Mutations in a minibinder against a Methanomicrobiaceae RelE/ParE family toxin

The target is a type II toxin-antitoxin system RelE/ParE family toxin from Methanomicrobiaceae.

Target sequence: MTYSLLATKRFRKELSLLDDATKKRVKEALAGLIEDPFTSRPNVDIKQLKNMTPKKYRLRVGDYRIFFYIGNNEIKLLKIADRKTAYKR

Starting binder sequence: EEEEEEEEDEDDDEDERHEDRYENLLFLLDFAKFVVSSPSASDSKIESGIQQLRRVLRRYRGATGNTRLINQYYTIIRLLERKLRRRRRRSRQQ

Here is the predicted structure of the unmutated complex.
């Protein structure tokens, strides 16, 4: 099953603030995510967030967390946060 | 019951949506270029990239008005398709 990516304005802005090496790592992880956004695996570390409606997920990339949801064959990328600030807001 | 004869000041939201759409199209193109250049991309990743770009084109081809961007999408799709065909021919020969 193949999913389309959609990126929010917030996600695109936050991605633009990352250094080039981290951007590459994020893009590599996203390429893996598109293949299967449900199965957590060593290079595609996925966790479902508790008590969220609609269901939301995070993809771990080093010290960063990419938050997303899945709907109608789409993966909507919501934001990127580092480990220290991921849940502050 | 047609109030559309008045000025179109509420088009600010439509213009903002068009700008956001354009930026998202650039993001997706950049992502696809990354996939094209990756030597380790699986056939499944390449196929997913192609399908993603085709869905975007199908939805937005007439709406964007940016011929250069649309042509870039077609170019990347063709490169990904060639990459996939080349890899599959090599598999059959072995």

None of these binders has been made or assayed, so every structure and binding effect described here is a prediction.

1. If F31Y and R55T are introduced into the binder, binding is predicted to weaken. In the starting design, Phe31 on the binder's first helix sits against a hydrophobic patch formed by target Leu5, Leu30, Ala31 and Ile34, while Arg55 on the second helix hydrogen bonds to target Ser4. Tyrosine may bring a hydroxyl into that patch without a partner, and threonine may be too short to reach Ser4. The mutant cannot be placed reliably on the target, so both explanations are inferences from the old contacts.

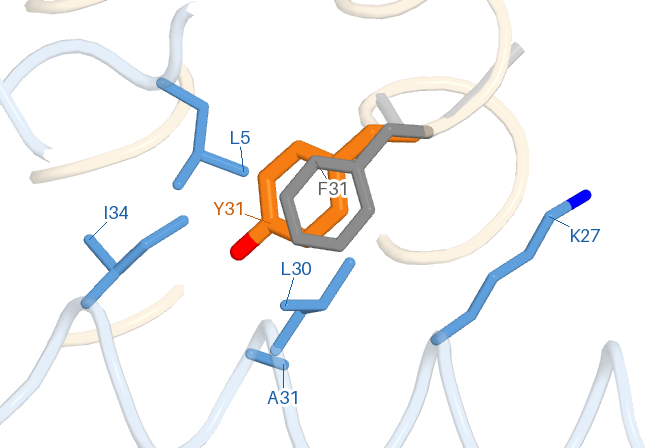
Close-up of F31Y with target Leu5, Leu30, Ala31 and Ile34, showing the old side chain in gray, the new one in orange and the target's residues in blue. The close-ups each come from a single predicted structure, whose polar contacts are dashed; the text counts only contacts that most of the models share.

2. For L28F with R55L, the predicted change in binding is a decrease. Binder Leu28 rests on target Leu5, where a phenyl ring may be too bulky, and leucine at binder position 55 cannot keep the arginine's hydrogen bond to target Ser4. Again the model settles on no trustworthy arrangement, and either mutation could be responsible. The starting design remains the parent sequence.

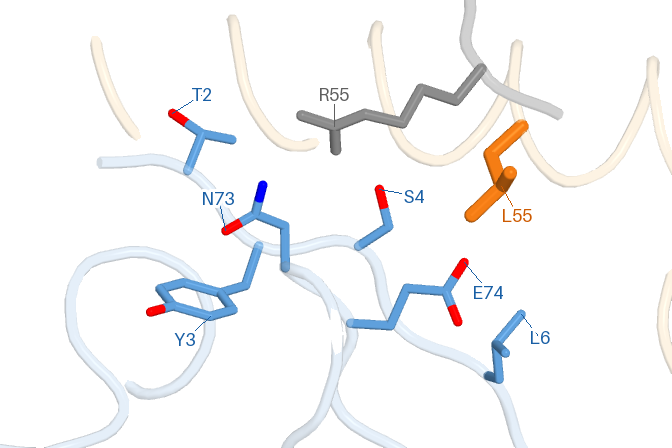
Close-up of R55L with target Thr2, Tyr3, Ser4 and Glu74.

3. L28I together with F31E appears to impair predicted binding severely. Both binder positions touch target Leu5 in the parent sequence, and the mutant's own contacts are too uncertain to read. I suspect the glutamate, because burying a carboxylate among target Leu5, Leu30, Ala31 and Ile34 would cost it its water without offering a countercharge. Isoleucine at 28 also branches closer to the backbone than leucine does, and may add to the loss.

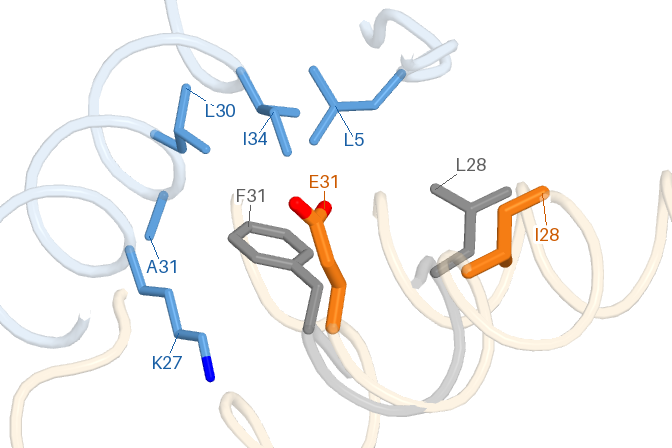
Close-up of F31E and L28I, laid onto the parent sequence's pose, with target Leu5, Leu30, Ala31 and Ile34.

4. With F34Y and S48Q, the modelled complex seems much more loosely bound. Binder Phe34, on the first helix, lies along target Lys24, Lys27 and Glu28, and binder Ser48, on the second, only grazes target Thr2 and Ile34. Both replacements are larger than the originals, so crowding at either site is plausible. With no dependable placement for the mutant, I cannot tell which is at fault.

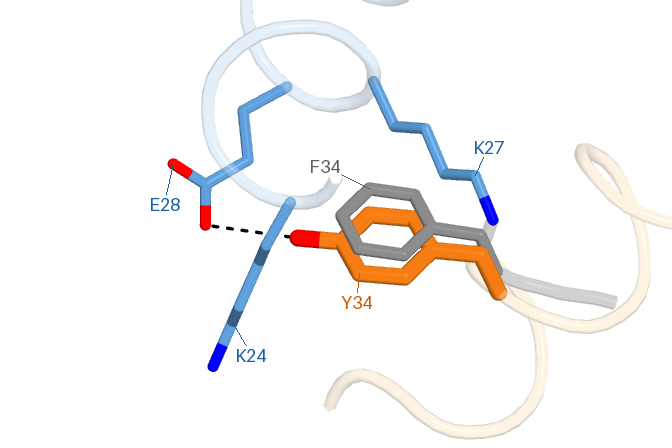
Close-up of F34Y with target Lys24, Lys27 and Glu28.

5. If E23P and F31I are introduced, binding is expected to improve. Binder Pro23 leans on target Arg12 as the glutamate did. Ile31 keeps target Leu30 and Ala31, lets go of Leu5 and Ile34, and picks up Lys27. The binder shifts as well: its Asn24 gains a hydrogen bond to the backbone of target Leu5, its Phe27 reaches target Leu30, and its Ser48 meets target Glu35, although its Lys45 no longer rests against that glutamate. A smaller side chain at 31 that is still nonpolar may let the helix seat better, but the proline could also contribute. Both mutations enter the parent sequence.

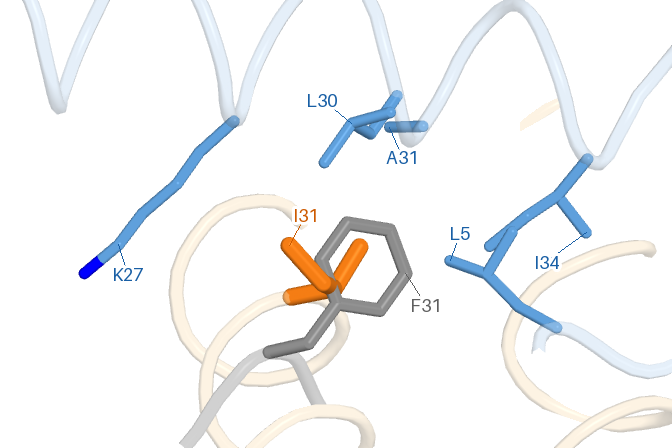
Close-up of F31I with target Leu5, Lys27, Leu30, Ala31 and Ile34.

6. The computed change in binding for E3R with E8L is essentially nil. Both lie in the binder's acidic N-terminal tail, where position 3 has no persistent target contact as either residue. Glu8 forms a salt bridge with target Arg10, whereas Leu8 lies against target Phe67, Leu78 and Lys79. One kind of contact may simply compensate for the other, or a flexible tail may contribute little either way. Neither mutation is kept.

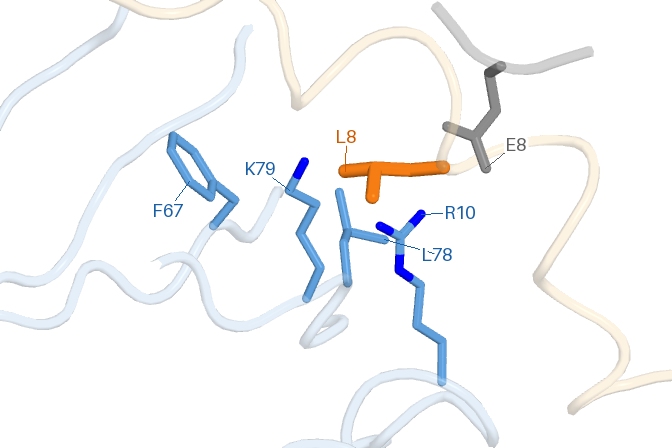
Close-up of E8L, with the old binder laid onto the new pose, showing target Arg10, Phe67, Leu78 and Lys79.

7. R17Y with S44K appears to weaken binding in the prediction. Binder Arg17, just before the first helix, sits near the like charge of target Lys76, and Tyr17 turns that into an ordinary close contact, which looks harmless. On the second helix, Lys44 still touches target Glu35 but lacks the hydrogen bond that Ser44 makes to it. The binder also moves, breaking the hydrogen bonds from its Asn24 to the target Leu5 backbone and from its Gln51 to target Thr2. These losses probably outweigh any relief of repulsion, and the parent sequence stays as it is.

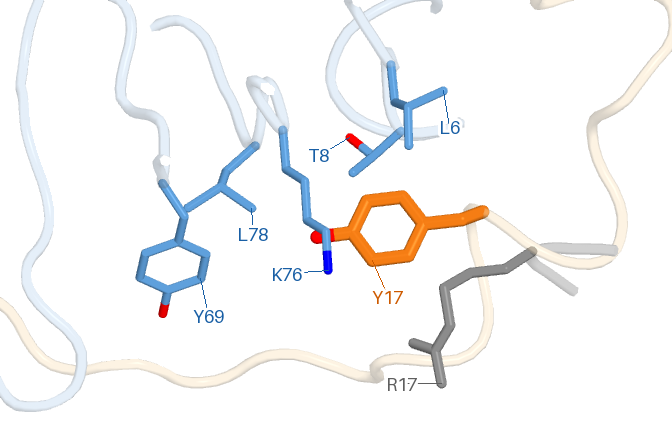
Close-up of R17Y with target Leu6, Thr8, Tyr69, Lys76 and Leu78.

8. With F34H and R55M, the predicted complex seems far more tightly bound. Binder His34 keeps the phenylalanine's contacts with target Lys24, Lys27 and Glu28 and adds a hydrogen bond to Glu28, as a compact polar ring can on a charged surface. Binder Arg55, which in this parent sequence hydrogen bonds to the backbone of target Thr2, gives way to a methionine lying along target Thr2, Tyr3 and Ser4. The pose adjusts, and binder Lys45 gains a salt bridge to target Glu28. Methionine's flexible reach may offer something that threonine and leucine do not, but all these substitutions come paired with others, so the credit cannot be divided. Both mutations are carried forward.

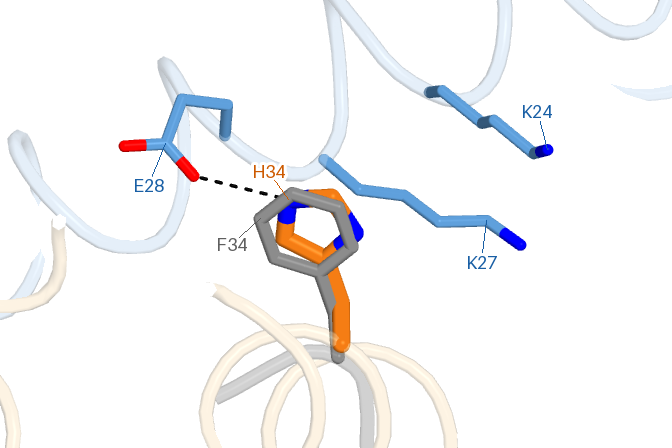
Close-up of F34H with target Lys24, Lys27 and Glu28.

9. If S38R and Q52I are introduced, binding is predicted to weaken sharply. Ser38, in the loop between the binder's helices, only brushes target Glu28. Binder Gln52, on the second helix, hydrogen bonds to the backbone of target Tyr3 and touches target Ser4 and Ile34. Isoleucine cannot make that bond and its branched shape may fit poorly, while arginine could crowd the region around target Glu28 despite its complementary charge. The mutant's position on the target is unresolved, so these remain guesses.

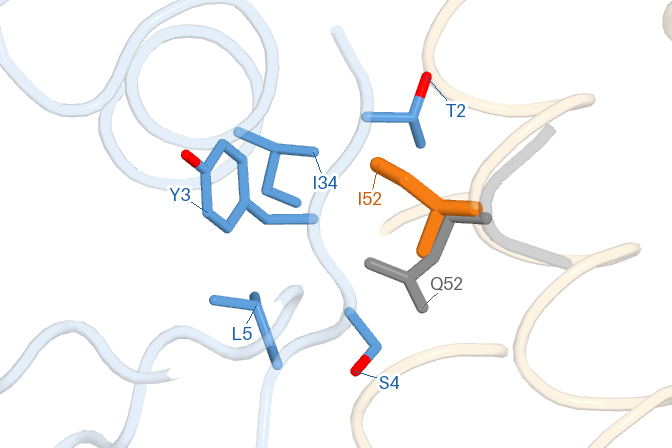
Close-up of Q52I with target Tyr3, Ser4, Leu5 and Ile34.

10. For S48K with Q52F, the expected change in binding is a large decrease. Binder Ser48 nestles against target Ile34 and Glu35, but Lys48 keeps only Glu35. Phe52 retains target Ile34 while giving up Ser4 and the hydrogen bond to the Tyr3 backbone. As the binder shifts, its Phe27 leaves target Leu5 and its Ser44 loses hold of target Glu35 altogether. It looks as though larger side chains on successive helical turns lever the binder out of place, though their separate effects are unknown.

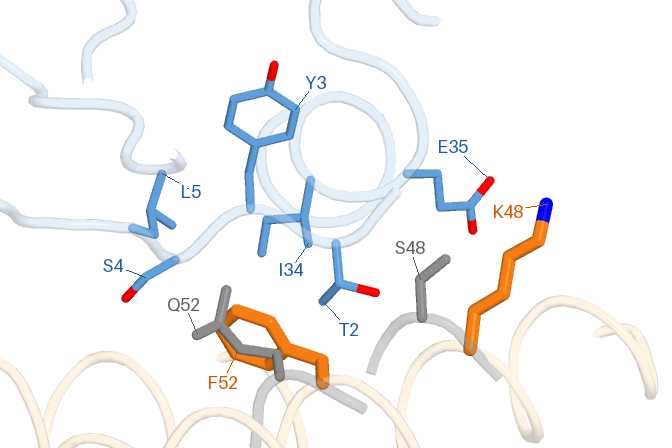
Close-up of Q52F and S48K with target Tyr3, Ser4, Ile34 and Glu35.

11. S48R on its own appears to impair modelled binding. The arginine stays against target Glu35 and finds a hydrogen bond to the backbone of target Met1, but loses target Ile34. Farther along the helix, binder Gln51 and Met55 no longer lie against target Thr2, and the salt bridge from binder Arg59 to target Glu74 disappears. This mutant isolates position 48 and suggests that there is little room for a long side chain, which also fits the results for the glutamine and lysine mutants. The parent sequence keeps its serine.

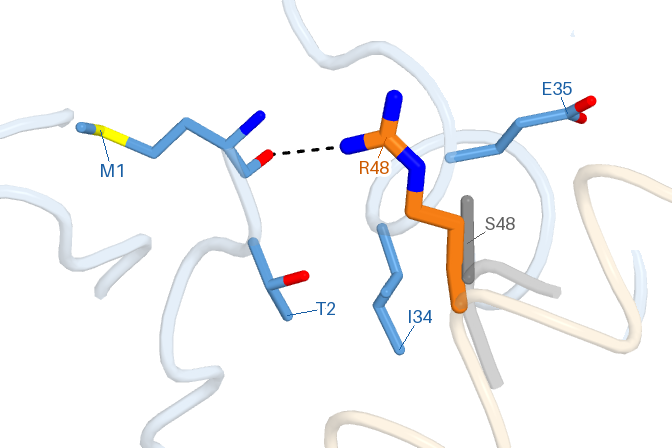
Close-up of S48R with target Met1, Thr2, Ile34 and Glu35.

12. With D15E and K45R, the computed complex seems about as tightly bound as before. Binder position 15, in the tail, makes no lasting target contact with either acid. Binder Lys45 forms a salt bridge with target Glu28, touches Ala31 and hydrogen bonds through its backbone to Glu35. Arg45 keeps Ala31 but forms its salt bridge with Glu35 instead, and comes close to the positive charge of target Arg41. Trading one acidic partner for another seems to gain nothing, and the mutations are left behind.

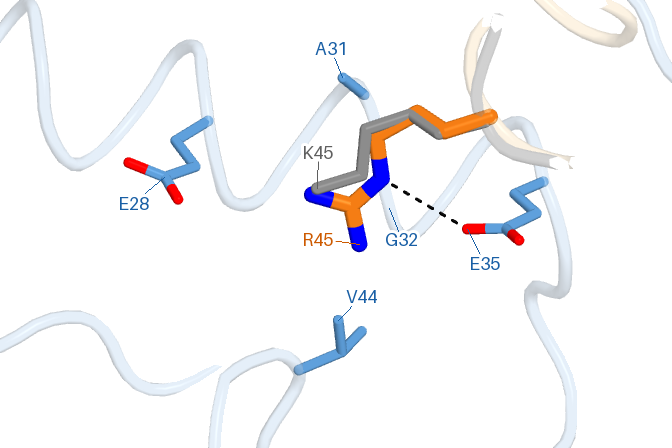
Close-up of K45R with target Glu28, Ala31 and Glu35.

13. If Q52M is introduced, binding is predicted to improve. Binder Met52 touches target Ser4 and Ile34 just as the glutamine does, but without the hydrogen bond to the Tyr3 backbone, so the contacts alone do not explain the gain. My reading is that methionine preserves glutamine's slim, unbranched shape while giving target Ile34 a less polar neighbor. That would be consistent with the poor showing of the isoleucine and phenylalanine mutants, although each of those carries another mutation. Met52 joins the parent sequence.

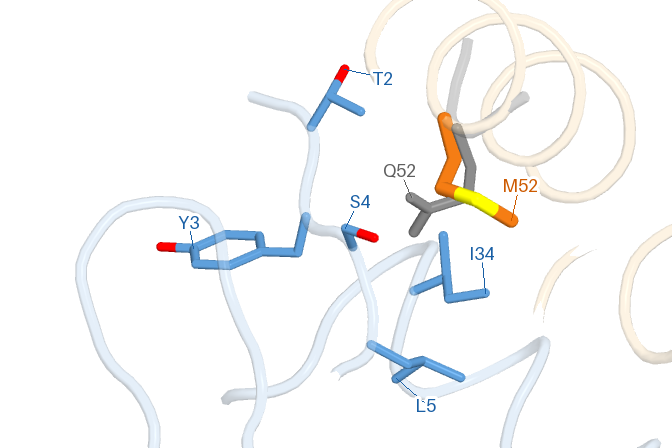
Close-up of Q52M with target Tyr3, Ser4, Leu5 and Ile34.

14. The predicted change in binding for D30M with S42D is negligible. On the binder's first helix, Asp30 forms a salt bridge with target Lys27, which Met30 replaces with a nonpolar contact to the same residue. In the connecting loop, binder Ser42 scarcely reaches target Glu35, and Asp42 puts a like charge near it. Elsewhere, binder Ser40 gains a hydrogen bond to target Glu28, and binder Met55 loses target Thr2. The gains and losses may roughly cancel, and the parent sequence is unchanged.

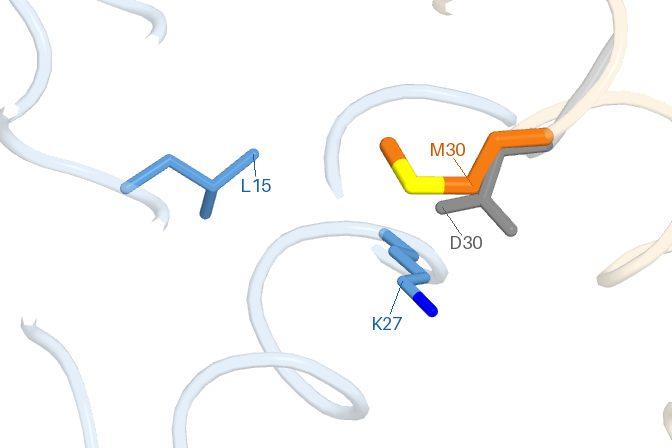
Close-up of D30M with target Leu15 and Lys27.

15. E1P appears to have no appreciable effect on predicted binding. Binder Glu1 lies against target Arg89 and forms a salt bridge with it, while Pro1 has no regular contact with the target. An exposed ion pair between two chain ends is probably too mobile to be worth much. The mutation is not adopted.

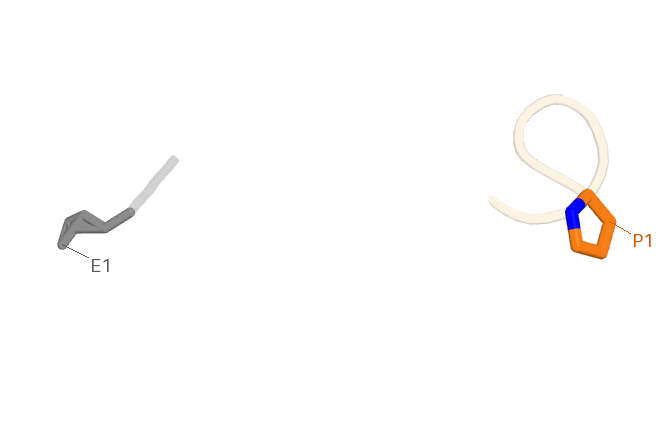
Close-up of E1P, with the old binder laid onto the new pose and no target residue near enough to be drawn.

16. With E3D and S48A, the modelled complex seems roughly as tightly bound as that of the parent sequence. Binder position 3 again stays clear of steady contact, and Ala48 sits against target Ile34 and Glu35 as the serine does. This suggests that small size matters more at position 48 than the hydroxyl. Neither mutation is carried forward.

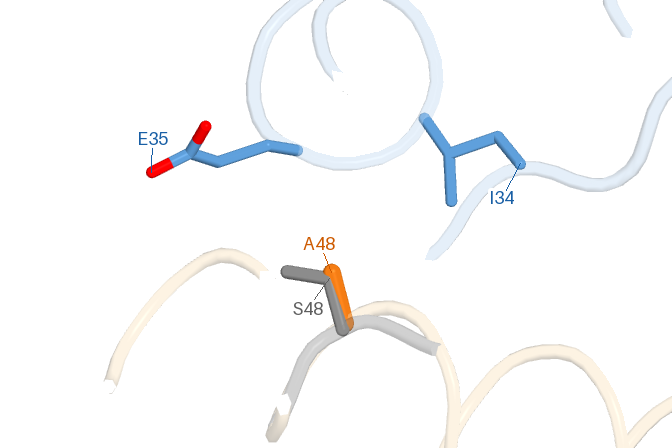
Close-up of S48A with target Ile34 and Glu35.

The best design overall is mutant 13, which carries E23P, F31I, F34H, Q52M and R55M. Its interface is modelled with confidence, and it is predicted to bind far better than the starting design.

Final binder sequence: EEEEEEEEDEDDDEDERHEDRYPNLLFLLDIAKHVVSSPSASDSKIESGIQMLRMVLRRYRGATGNTRLINQYYTIIRLLERKLRRRRRRSRQQ

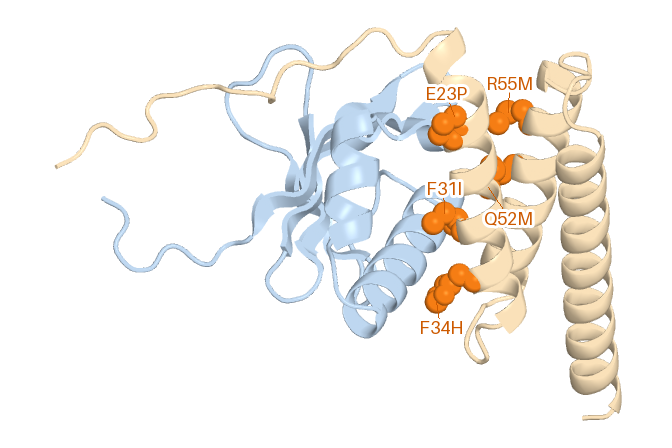
The whole final complex, with the target in pale blue, the binder in pale orange and the side chains that differ from the start as orange spheres.

For this target, the predictions favor two helices that cover the hydrophobic surface around target Leu5, Leu30, Ala31 and Ile34, with polar contacts at the rim. On the binder's first helix, Phe27 sits centrally against target Leu5, Ala7, Phe11, Leu15, Leu30 and Leu77, and Asn24 hydrogen bonds to the target backbone at Leu5 and Ala7, although neither binder residue is tested by mutation. Beside them, the favored combination is proline at 23, leucine at 28, a compact hydrophobic residue such as isoleucine at 31, and histidine at 34 to hydrogen bond with target Glu28.

On the binder's second helix, the predictions favor a serine at 44 that hydrogen bonds to target Glu35, lysine or arginine at 45, and serine or alanine at 48. Flexible methionines at 52 and 55 lie along the target's N-terminal residues, with Met52 also reaching target Ile34. Long side chains at binder position 48 are best avoided. With less certainty, because they come in paired mutations, so are tyrosine or glutamate at 31, tyrosine at 34, and branched or aromatic residues at 52. Changes in the binder's acidic tail show little predicted benefit.